# Designing a Minibinder Against a RES Domain-Containing Protein

The target is a RES domain-containing protein from Betaproteobacteria, and the sequence shown may be one domain of it.

Target sequence: MILKPLQDIIAYRMHQPKWAVAPTSGAGAAKAGGRANRVGTPALYLALEVATAVAEYQQLSPLLPPGTLVSYRVTAAPVVDFTAGFRGDHWSPLWESFFCDWRRDWFNKRIEPPSWVLGDEVIAAGAKGILFSSTQAAGGTNLVLFVDQLDNTDRLEVIDPAGALPRDQASWGESPA

Starting binder, a 72-residue minibinder: MLRLVSVTPIATFPSGKSVRITLNEDSKLKIEEPEGVRINWITVTEAFLEHEVEDENGDIAIAKVPKRYRKR

Folding the sequences together gives this model.
């Protein structure tokens, strides 16, 4: 595996209204699974570019759904650097399947996606996450953080100096009348 | 069927610097920001587009505009 540190970088995620109140939580991905996390493993999926975060959120929708894009300051070491893909002698063979159609595997075929095994191996190796290319934004970079792996030398901080982000779900729909 | 019309809230700092964020008709965000500016958050609802930005001096600027739709 190729490993690198992330030191005080900026990352982004666009949240649905009901999840914007807990912007550092990996609970949504733990509930449903994700590309690199099995059900039960908390994970926070971020992008290194605003445009990538928006594209990952919108996917195939013709209009951008309601949501809040949040900026994060991230320090996490080590992380797996898979941004160059399956190249050279750095990767065990299973890494060729990292970009498997994990949703089809899990929800349609009812089999464990190979990328979930890779996520487990990354966690077992003591790494905090994985950098990988976006399939939704050409040239974009994603970062998954296994939030339970973060320790006191790491940092995952929302950038909201004015405290203007929603604090609870009532903030999104509350109206006097 | 409603179609989004392009909107561009502009946040302006006391220095005169500004940040433009456009939500275009294809629902893509385009950002025009000067060097030394950070985007803190962007909120898109059915009704509006709003953002908060911060410059290198720690000054905060916020812009909010209603979204516009047309039938077609």
């Amino acid at each position: 595996m190729i490993l690198k540190p992330l030191q005080d970088i900026i990352a982004y995620r666009m949240h649905q209204p009901k999840w914007a109140v807990a912007p550092t939580s990996g609970a949504g991905a733990a509930k449903a699974g994700g590309r690199a996390n099995r059900v039960g493993t908390p994970a926070l999926y971020l992008a290194l570019e605003v445009a990538t975060a928006v594209a990952e959120y919108q996917q195939l929708s013709p209009l951008l759904p309601p949501g809040t894009l949040v900026s994060y300051r991230v320090t996490a070491a080590p992380v797996v650097d898979f941004t160059a893909g399956f190249r050279g002698d750095h990767w065990s063979p299973l890494w060729e399947s990292f970009f498997c159609d994990w949703r089809r595997d899990w929800f349609n075929k009812r089999i464990e996606p190979p990328s979930w095994v890779l996520g487990d191996e990354v966690i077992a190796a003591g790494a905090k996450g994985i950098l990988f290319s976006s399939t939704q934004a050409a040239g974009g970079t994603n970062l998954v953080l296994f939030v339970d792996q973060l320790d006191n030398t790491d940092r995952l901080e929302v950038i909201d100096p004015a405290g203007a982000l929603p604090r609870d779900q009532a903030s999104w729909g509350e109206s006097p009348a | 069927m409603l179609r989004l019309v392009s909107v561009t809230p502009i946040a302006t700092f006391p220095s005169g610097k500004s940040v433009r964020i456009t939500l275009n008709e294809d629902s893509k965000l385009k950002i025009e920001e000067p060097e030394g500016v950070r985007i803190n958050w962007i909120t898109v609802t059915e009704a509006f587009l709003e953002h908060e930005v911060e410059d290198e001096n720690g000054d905060i600027a916020i812009a909010k505009v209603p979204k516009r739709y047309r039938k077609r």

Every structure here is a computed model, and every statement about better or worse binding is a prediction drawn from scoring the modelled interface, not a laboratory measurement.

## Trial 1: L4K

Due to L4K, the interaction is predicted to be undisturbed: the variant ranks about level with the starting design, which remains the running best. Position 4 lies on the binder's first strand. Leu4 has no steady contact with the target, and Lys4 has none either. The mutation swaps a greasy side chain for a long, positively charged one, a drastic change in chemistry. The likely reason it matters so little is that the side chain has no partner on the target to gain or lose.

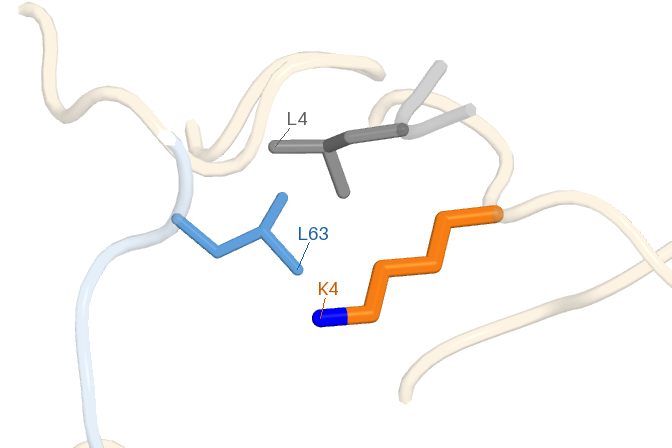
Close-up of L4K, with the old side chain in gray, the new one in orange and the target's Leu63 in blue. Only one of the repeated predictions is pictured each time, with dashes for its possible hydrogen bonds; some don't hold up in repeat predictions, and the text doesn't count them.

## Trial 2: N40M

Predicted affinity for the target after N40M: reduced. The running best keeps Asn40. This residue sits on the binder's fifth strand, where its backbone hydrogen-bonds with Ser71 of the target and its side chain rests against the target's Ile159. With Met40 the model no longer settles on a reliable placement, so the new contacts cannot be read. Methionine is about as long as asparagine or longer, but it lacks the polar amide. A plausible inference is that this spot prefers a polar side chain.

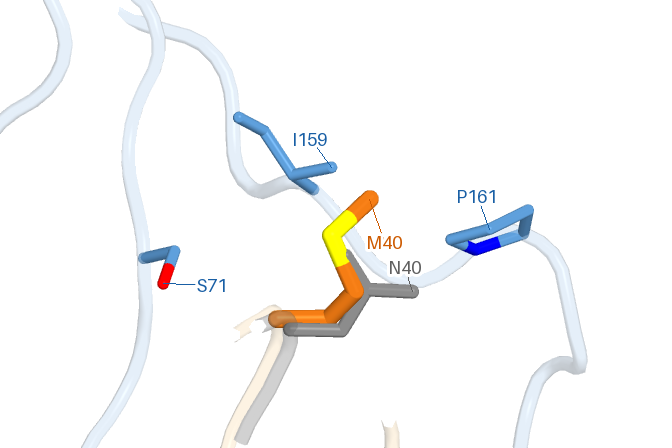
Close-up of N40M, with the target's Ser71, Ile159 and Pro161.

## Trial 3: K67M

It is through K67M that the binder is modified, and its predicted affinity for the target rises. The mutation is carried forward, and the running best now has Met67. Position 67 is in a loop near the binder's C-terminal end. Neither Lys67 nor Met67 has a steady contact with the target, so the contacts do not explain the gain. The change removes one positive charge and adds a flexible, nonpolar side chain, but nothing in the model shows how either would help.

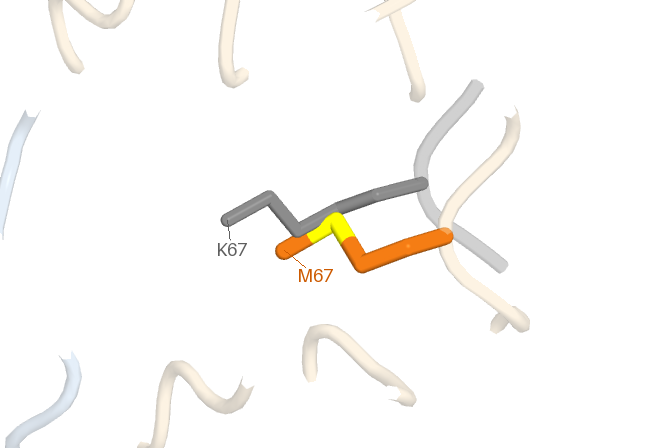
Close-up of K67M, where no target residue is close enough to be drawn.

## Trial 4: V44E

Due to V44E, the interaction is predicted to be badly undermined, and the running best keeps Val44. This residue is on the fifth strand. Its backbone pairs with the backbone of the target's Gly67, and in the starting model its side chain also lies against Met14 and Leu64 of the target. With Glu44 there is no dependable pose from which to read contacts. The probable cause is charge: glutamate brings a negative charge to a place lined by nonpolar target side chains, where valine fits naturally.

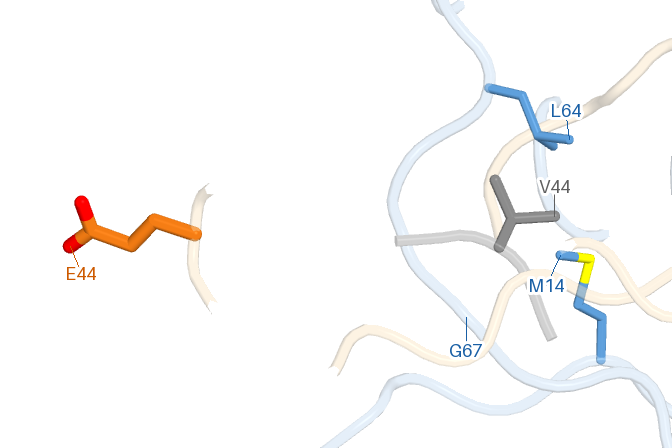
Close-up of V44E, the variant laid onto the earlier design's pose, with the target's Met14, Leu64 and Gly67.

## Trial 5: L29Y

Predicted affinity for the target after L29Y: much reduced. Leu29 stays in the running best. It sits on the binder's fourth strand, where it nestles against two nonpolar target residues, Val54 and Leu64. Tyr29 keeps Val54 but loses Leu64, and elsewhere the binder's Arg38 loses its contact with the target's Ile10. Tyrosine is bulkier than leucine and carries a polar hydroxyl. It seems likely that the larger ring is a poorer fit for a site that leucine already fills.

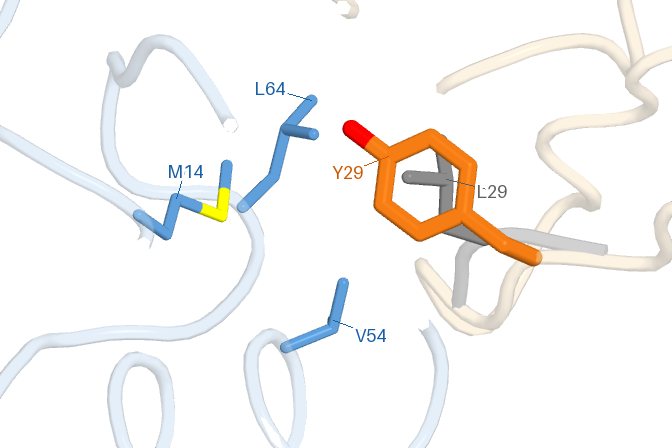
Close-up of L29Y, with the target's Met14, Val54 and Leu64.

## Trial 6: I39L

It is through I39L that the binder is modified, and its predicted affinity for the target falls. The running best retains Ile39, on the fifth strand next to Asn40. In both versions the backbone at position 39 hydrogen-bonds to Ser71 of the target, so the listed contact survives and does not account for the decline. The two side chains are equally greasy and equal in size, differing only in where they branch. The lesson is a modest one: even a conservative swap can carry a predicted cost in this strand.

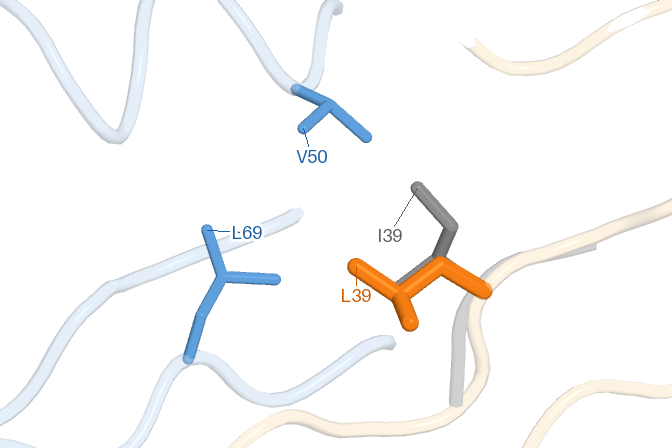
Close-up of I39L, with the target's Val50 and Leu69.

## Trial 7: R38Q

Due to R38Q, the interaction is predicted to be reinforced, and Gln38 joins Met67 in the running best. Position 38 is near the start of the fifth strand. Arg38 lies against the target's Ile10, but its positive charge is also close to that of the target's Arg73. Gln38 keeps the contact with Ile10, adds one with Ile159, and has no charge. Relief from the repulsion between like charges is the simplest explanation. Glutamine stays polar and still has enough length to reach its nonpolar neighbours.

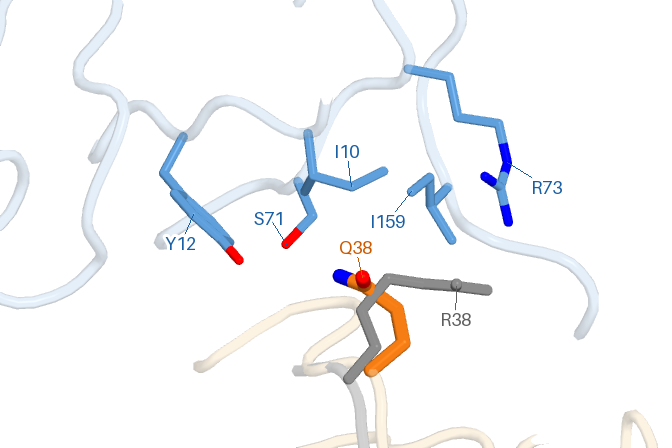
Close-up of R38Q, with the target's Ile10, Tyr12, Ser71, Arg73 and Ile159.

## Trial 8: W41M

Predicted affinity for the target after W41M: improved. The running best now carries Met67, Gln38 and Met41. Trp41, in the middle of the fifth strand, hydrogen-bonds to the target's Asp160 and lies against Ala164 and Leu165. Met41 gives up the hydrogen bond, keeps both nonpolar contacts and adds Thr68.

The surroundings shift too. Binder residues Thr43 and Thr45 now meet the target's Trp172, and Glu52 meets Ala162. Against that, Gln38 loses Ile159, and the backbone of Ile39 loses its hydrogen bond to Ser71. One reading is that the slimmer, more flexible methionine lets neighbouring residues settle closer to the target, which would outweigh what is lost.

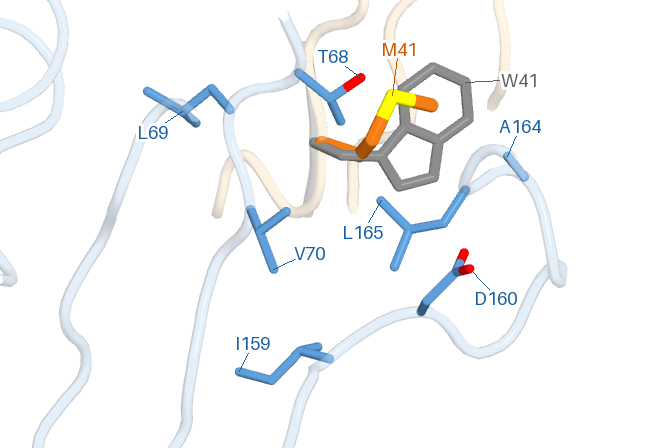
Close-up of W41M, with the target's Thr68, Leu69, Val70, Ile159, Asp160, Ala164 and Leu165.

## Trial 9: D26E

It is through D26E that the binder is modified, and its predicted affinity for the target holds steady. The running best is unchanged, with Asp26 in place. This residue is in the loop just before the fourth strand, where it does no more than graze the target's Pro62. Glu26 does the same. Both side chains are negatively charged, and glutamate is only slightly longer, so a neutral result is unsurprising at the margin of the interface.

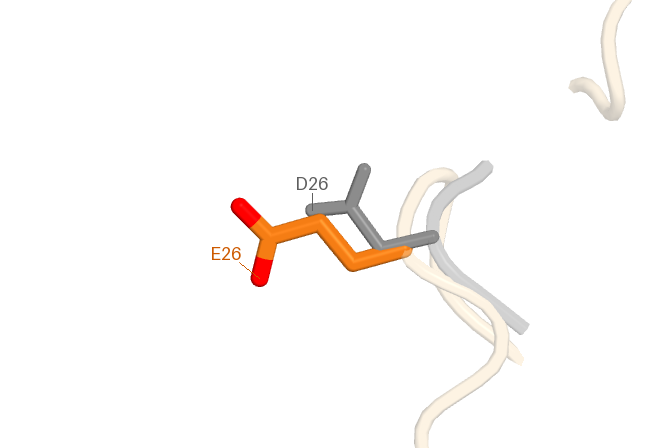
Close-up of D26E, where no target residue is close enough to be drawn.

## Trial 10: A61L

Due to A61L, the interaction is predicted to be undisturbed, and the running best keeps Ala61. Position 61 is on the binder's seventh strand. Neither the small alanine nor the larger leucine makes a steady contact with the target. Extra nonpolar surface can help only if it has something to press against, and here the model shows no target residue in reach. That is probably why the added bulk earns nothing.

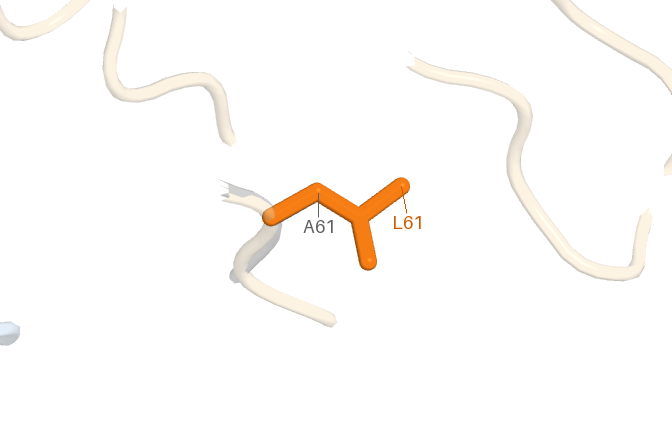
Close-up of A61L, where no target residue is close enough to be drawn.

## Trial 11: S18E

Predicted affinity for the target after S18E: unchanged. Ser18 remains in the running best. It is on the third strand, away from the target, and the longer, negatively charged Glu18 finds no steady contact either. The model does show a new hydrogen bond elsewhere, from the binder's Gln38 to the target's Tyr12, yet the ranking hardly moves. A single added contact, then, does not guarantee a better prediction.

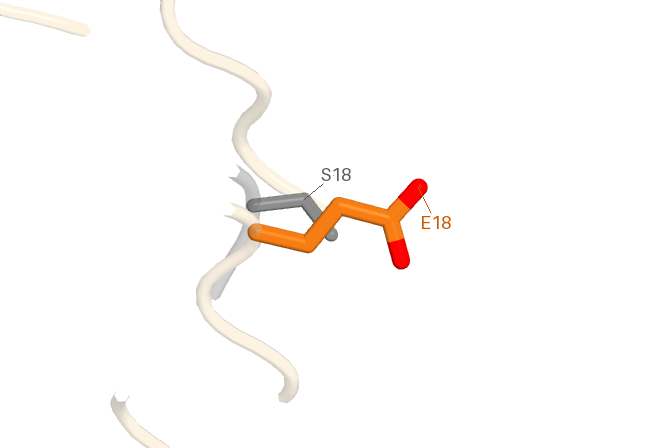
Close-up of S18E, where no target residue is close enough to be drawn.

## Trial 12: N40D

It is through N40D that the binder is modified, and its predicted affinity for the target falls. Asn40 stays in the running best. Asp40 preserves every contact listed for asparagine: the backbone hydrogen bonds with Ser71 and the packing against Ile159. Two contacts even appear elsewhere, from the backbone of Ile39 to Ser71 and from the side chain of Glu52 to the backbone of Ala162. The contacts therefore do not explain the loss. Since the two side chains are nearly the same size, the negative charge of aspartate is the likeliest culprit.

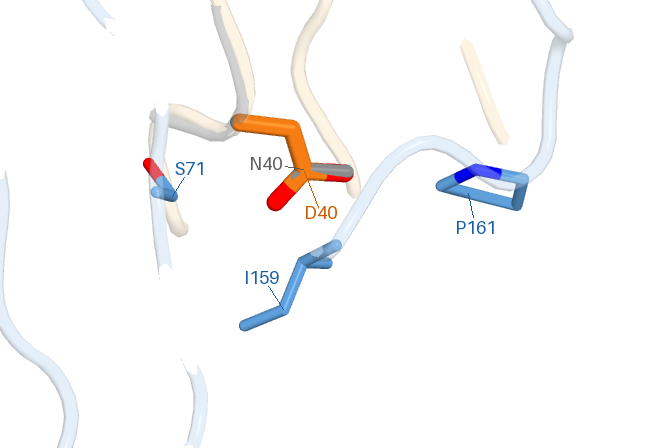
Close-up of N40D, with the target's Ser71, Ile159 and Pro161.

## Trial 13: N40H

Due to N40H, the interaction is predicted to be essentially undisturbed, so the running best still has Asn40. His40 keeps the backbone hydrogen bonds with Ser71 and the contact with Ile159, and its larger ring also reaches the target's Pro161. Glu52 again gains a hydrogen bond to the backbone of Ala162. Histidine is polar, as asparagine is, and does not bring aspartate's negative charge, which may be why it is tolerated. The extra contact with proline brings no clear predicted benefit.

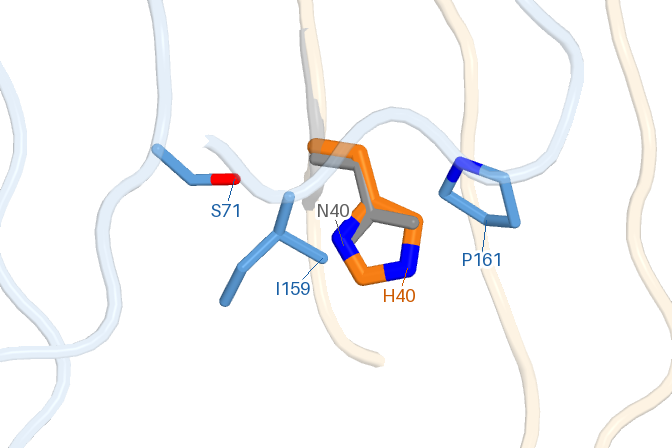
Close-up of N40H, with the target's Ser71, Ile159 and Pro161.

## Trial 14: I60K

Predicted affinity for the target after I60K: much reduced. The running best keeps Ile60, which lies on the seventh strand against the target's Pro161. Lys60 still touches that proline, but the damage shows elsewhere: Thr43 and Thr45 lose Trp172, and Ile62 loses Ala162. A regained backbone hydrogen bond from Ile39 to Ser71 does not compensate. Placing a positive charge where a nonpolar side chain had been is the likely source of the trouble.

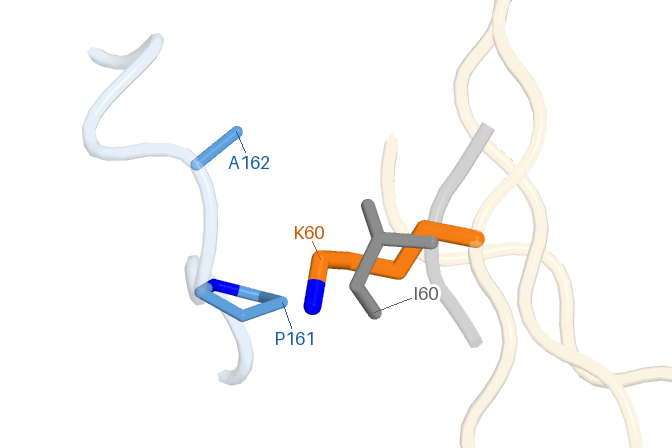
Close-up of I60K, with the target's Pro161 and Ala162.

## Trial 15: I42G

It is through I42G that the binder is modified, and its predicted affinity for the target falls sharply. Ile42 stays. On the fifth strand, its backbone pairs with that of the target's Leu69 while its side chain packs against the same residue. With Gly42 the model gives no trustworthy pose. Glycine has no side chain to cover Leu69, and it makes a strand more flexible; either could contribute.

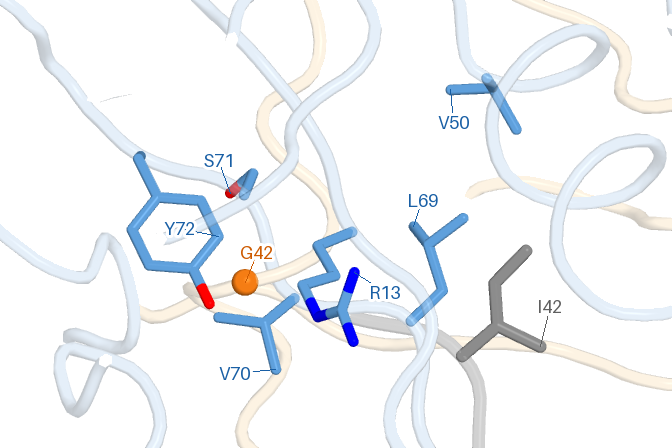
Close-up of I42G, the variant laid onto the earlier design's pose, with the target's Arg13, Val50, Leu69, Val70, Ser71 and Tyr72.

## The best design

The overall best is the starting design with R38Q/W41M/K67M, and it is predicted to bind far better than the start.

Best binder sequence: MLRLVSVTPIATFPSGKSVRITLNEDSKLKIEEPEGVQINMITVTEAFLEHEVEDENGDIAIAKVPMRYRKR

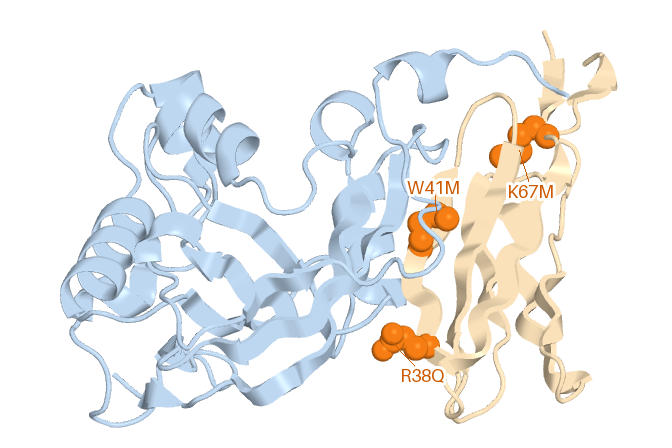
The whole final complex, with the target in pale blue, the binder in pale orange and the side chains that differ from the start as orange spheres.

## What this target wants from a binder

The predictions favor a binder whose fifth strand pairs with the target's strand around Gly67, Leu69 and Ser71. Along that strand, position 42 needs a nonpolar side chain to cover Leu69, and position 44 suits valine, not an acid. Position 40 favors a polar side chain without a negative charge: asparagine and histidine rank alike, while methionine and aspartate rank lower. Position 39 prefers isoleucine to leucine, for reasons the contacts leave open.

At position 38, a neutral polar residue is favored over a positive charge near the target's Arg73. At position 41, flexible methionine is favored over tryptophan, even at the price of a hydrogen bond.

The neighbouring strands supply nonpolar support. Leucine at position 29 suits Val54 and Leu64 better than tyrosine does, and isoleucine at position 60 suits the region of Pro161 better than lysine.

Above all, avoid placing charge against the nonpolar patches or stripping side chains from the central strand. Mutations away from the interface mostly change little, though K67M is a reminder that a predicted gain can arise without a visible contact to explain it.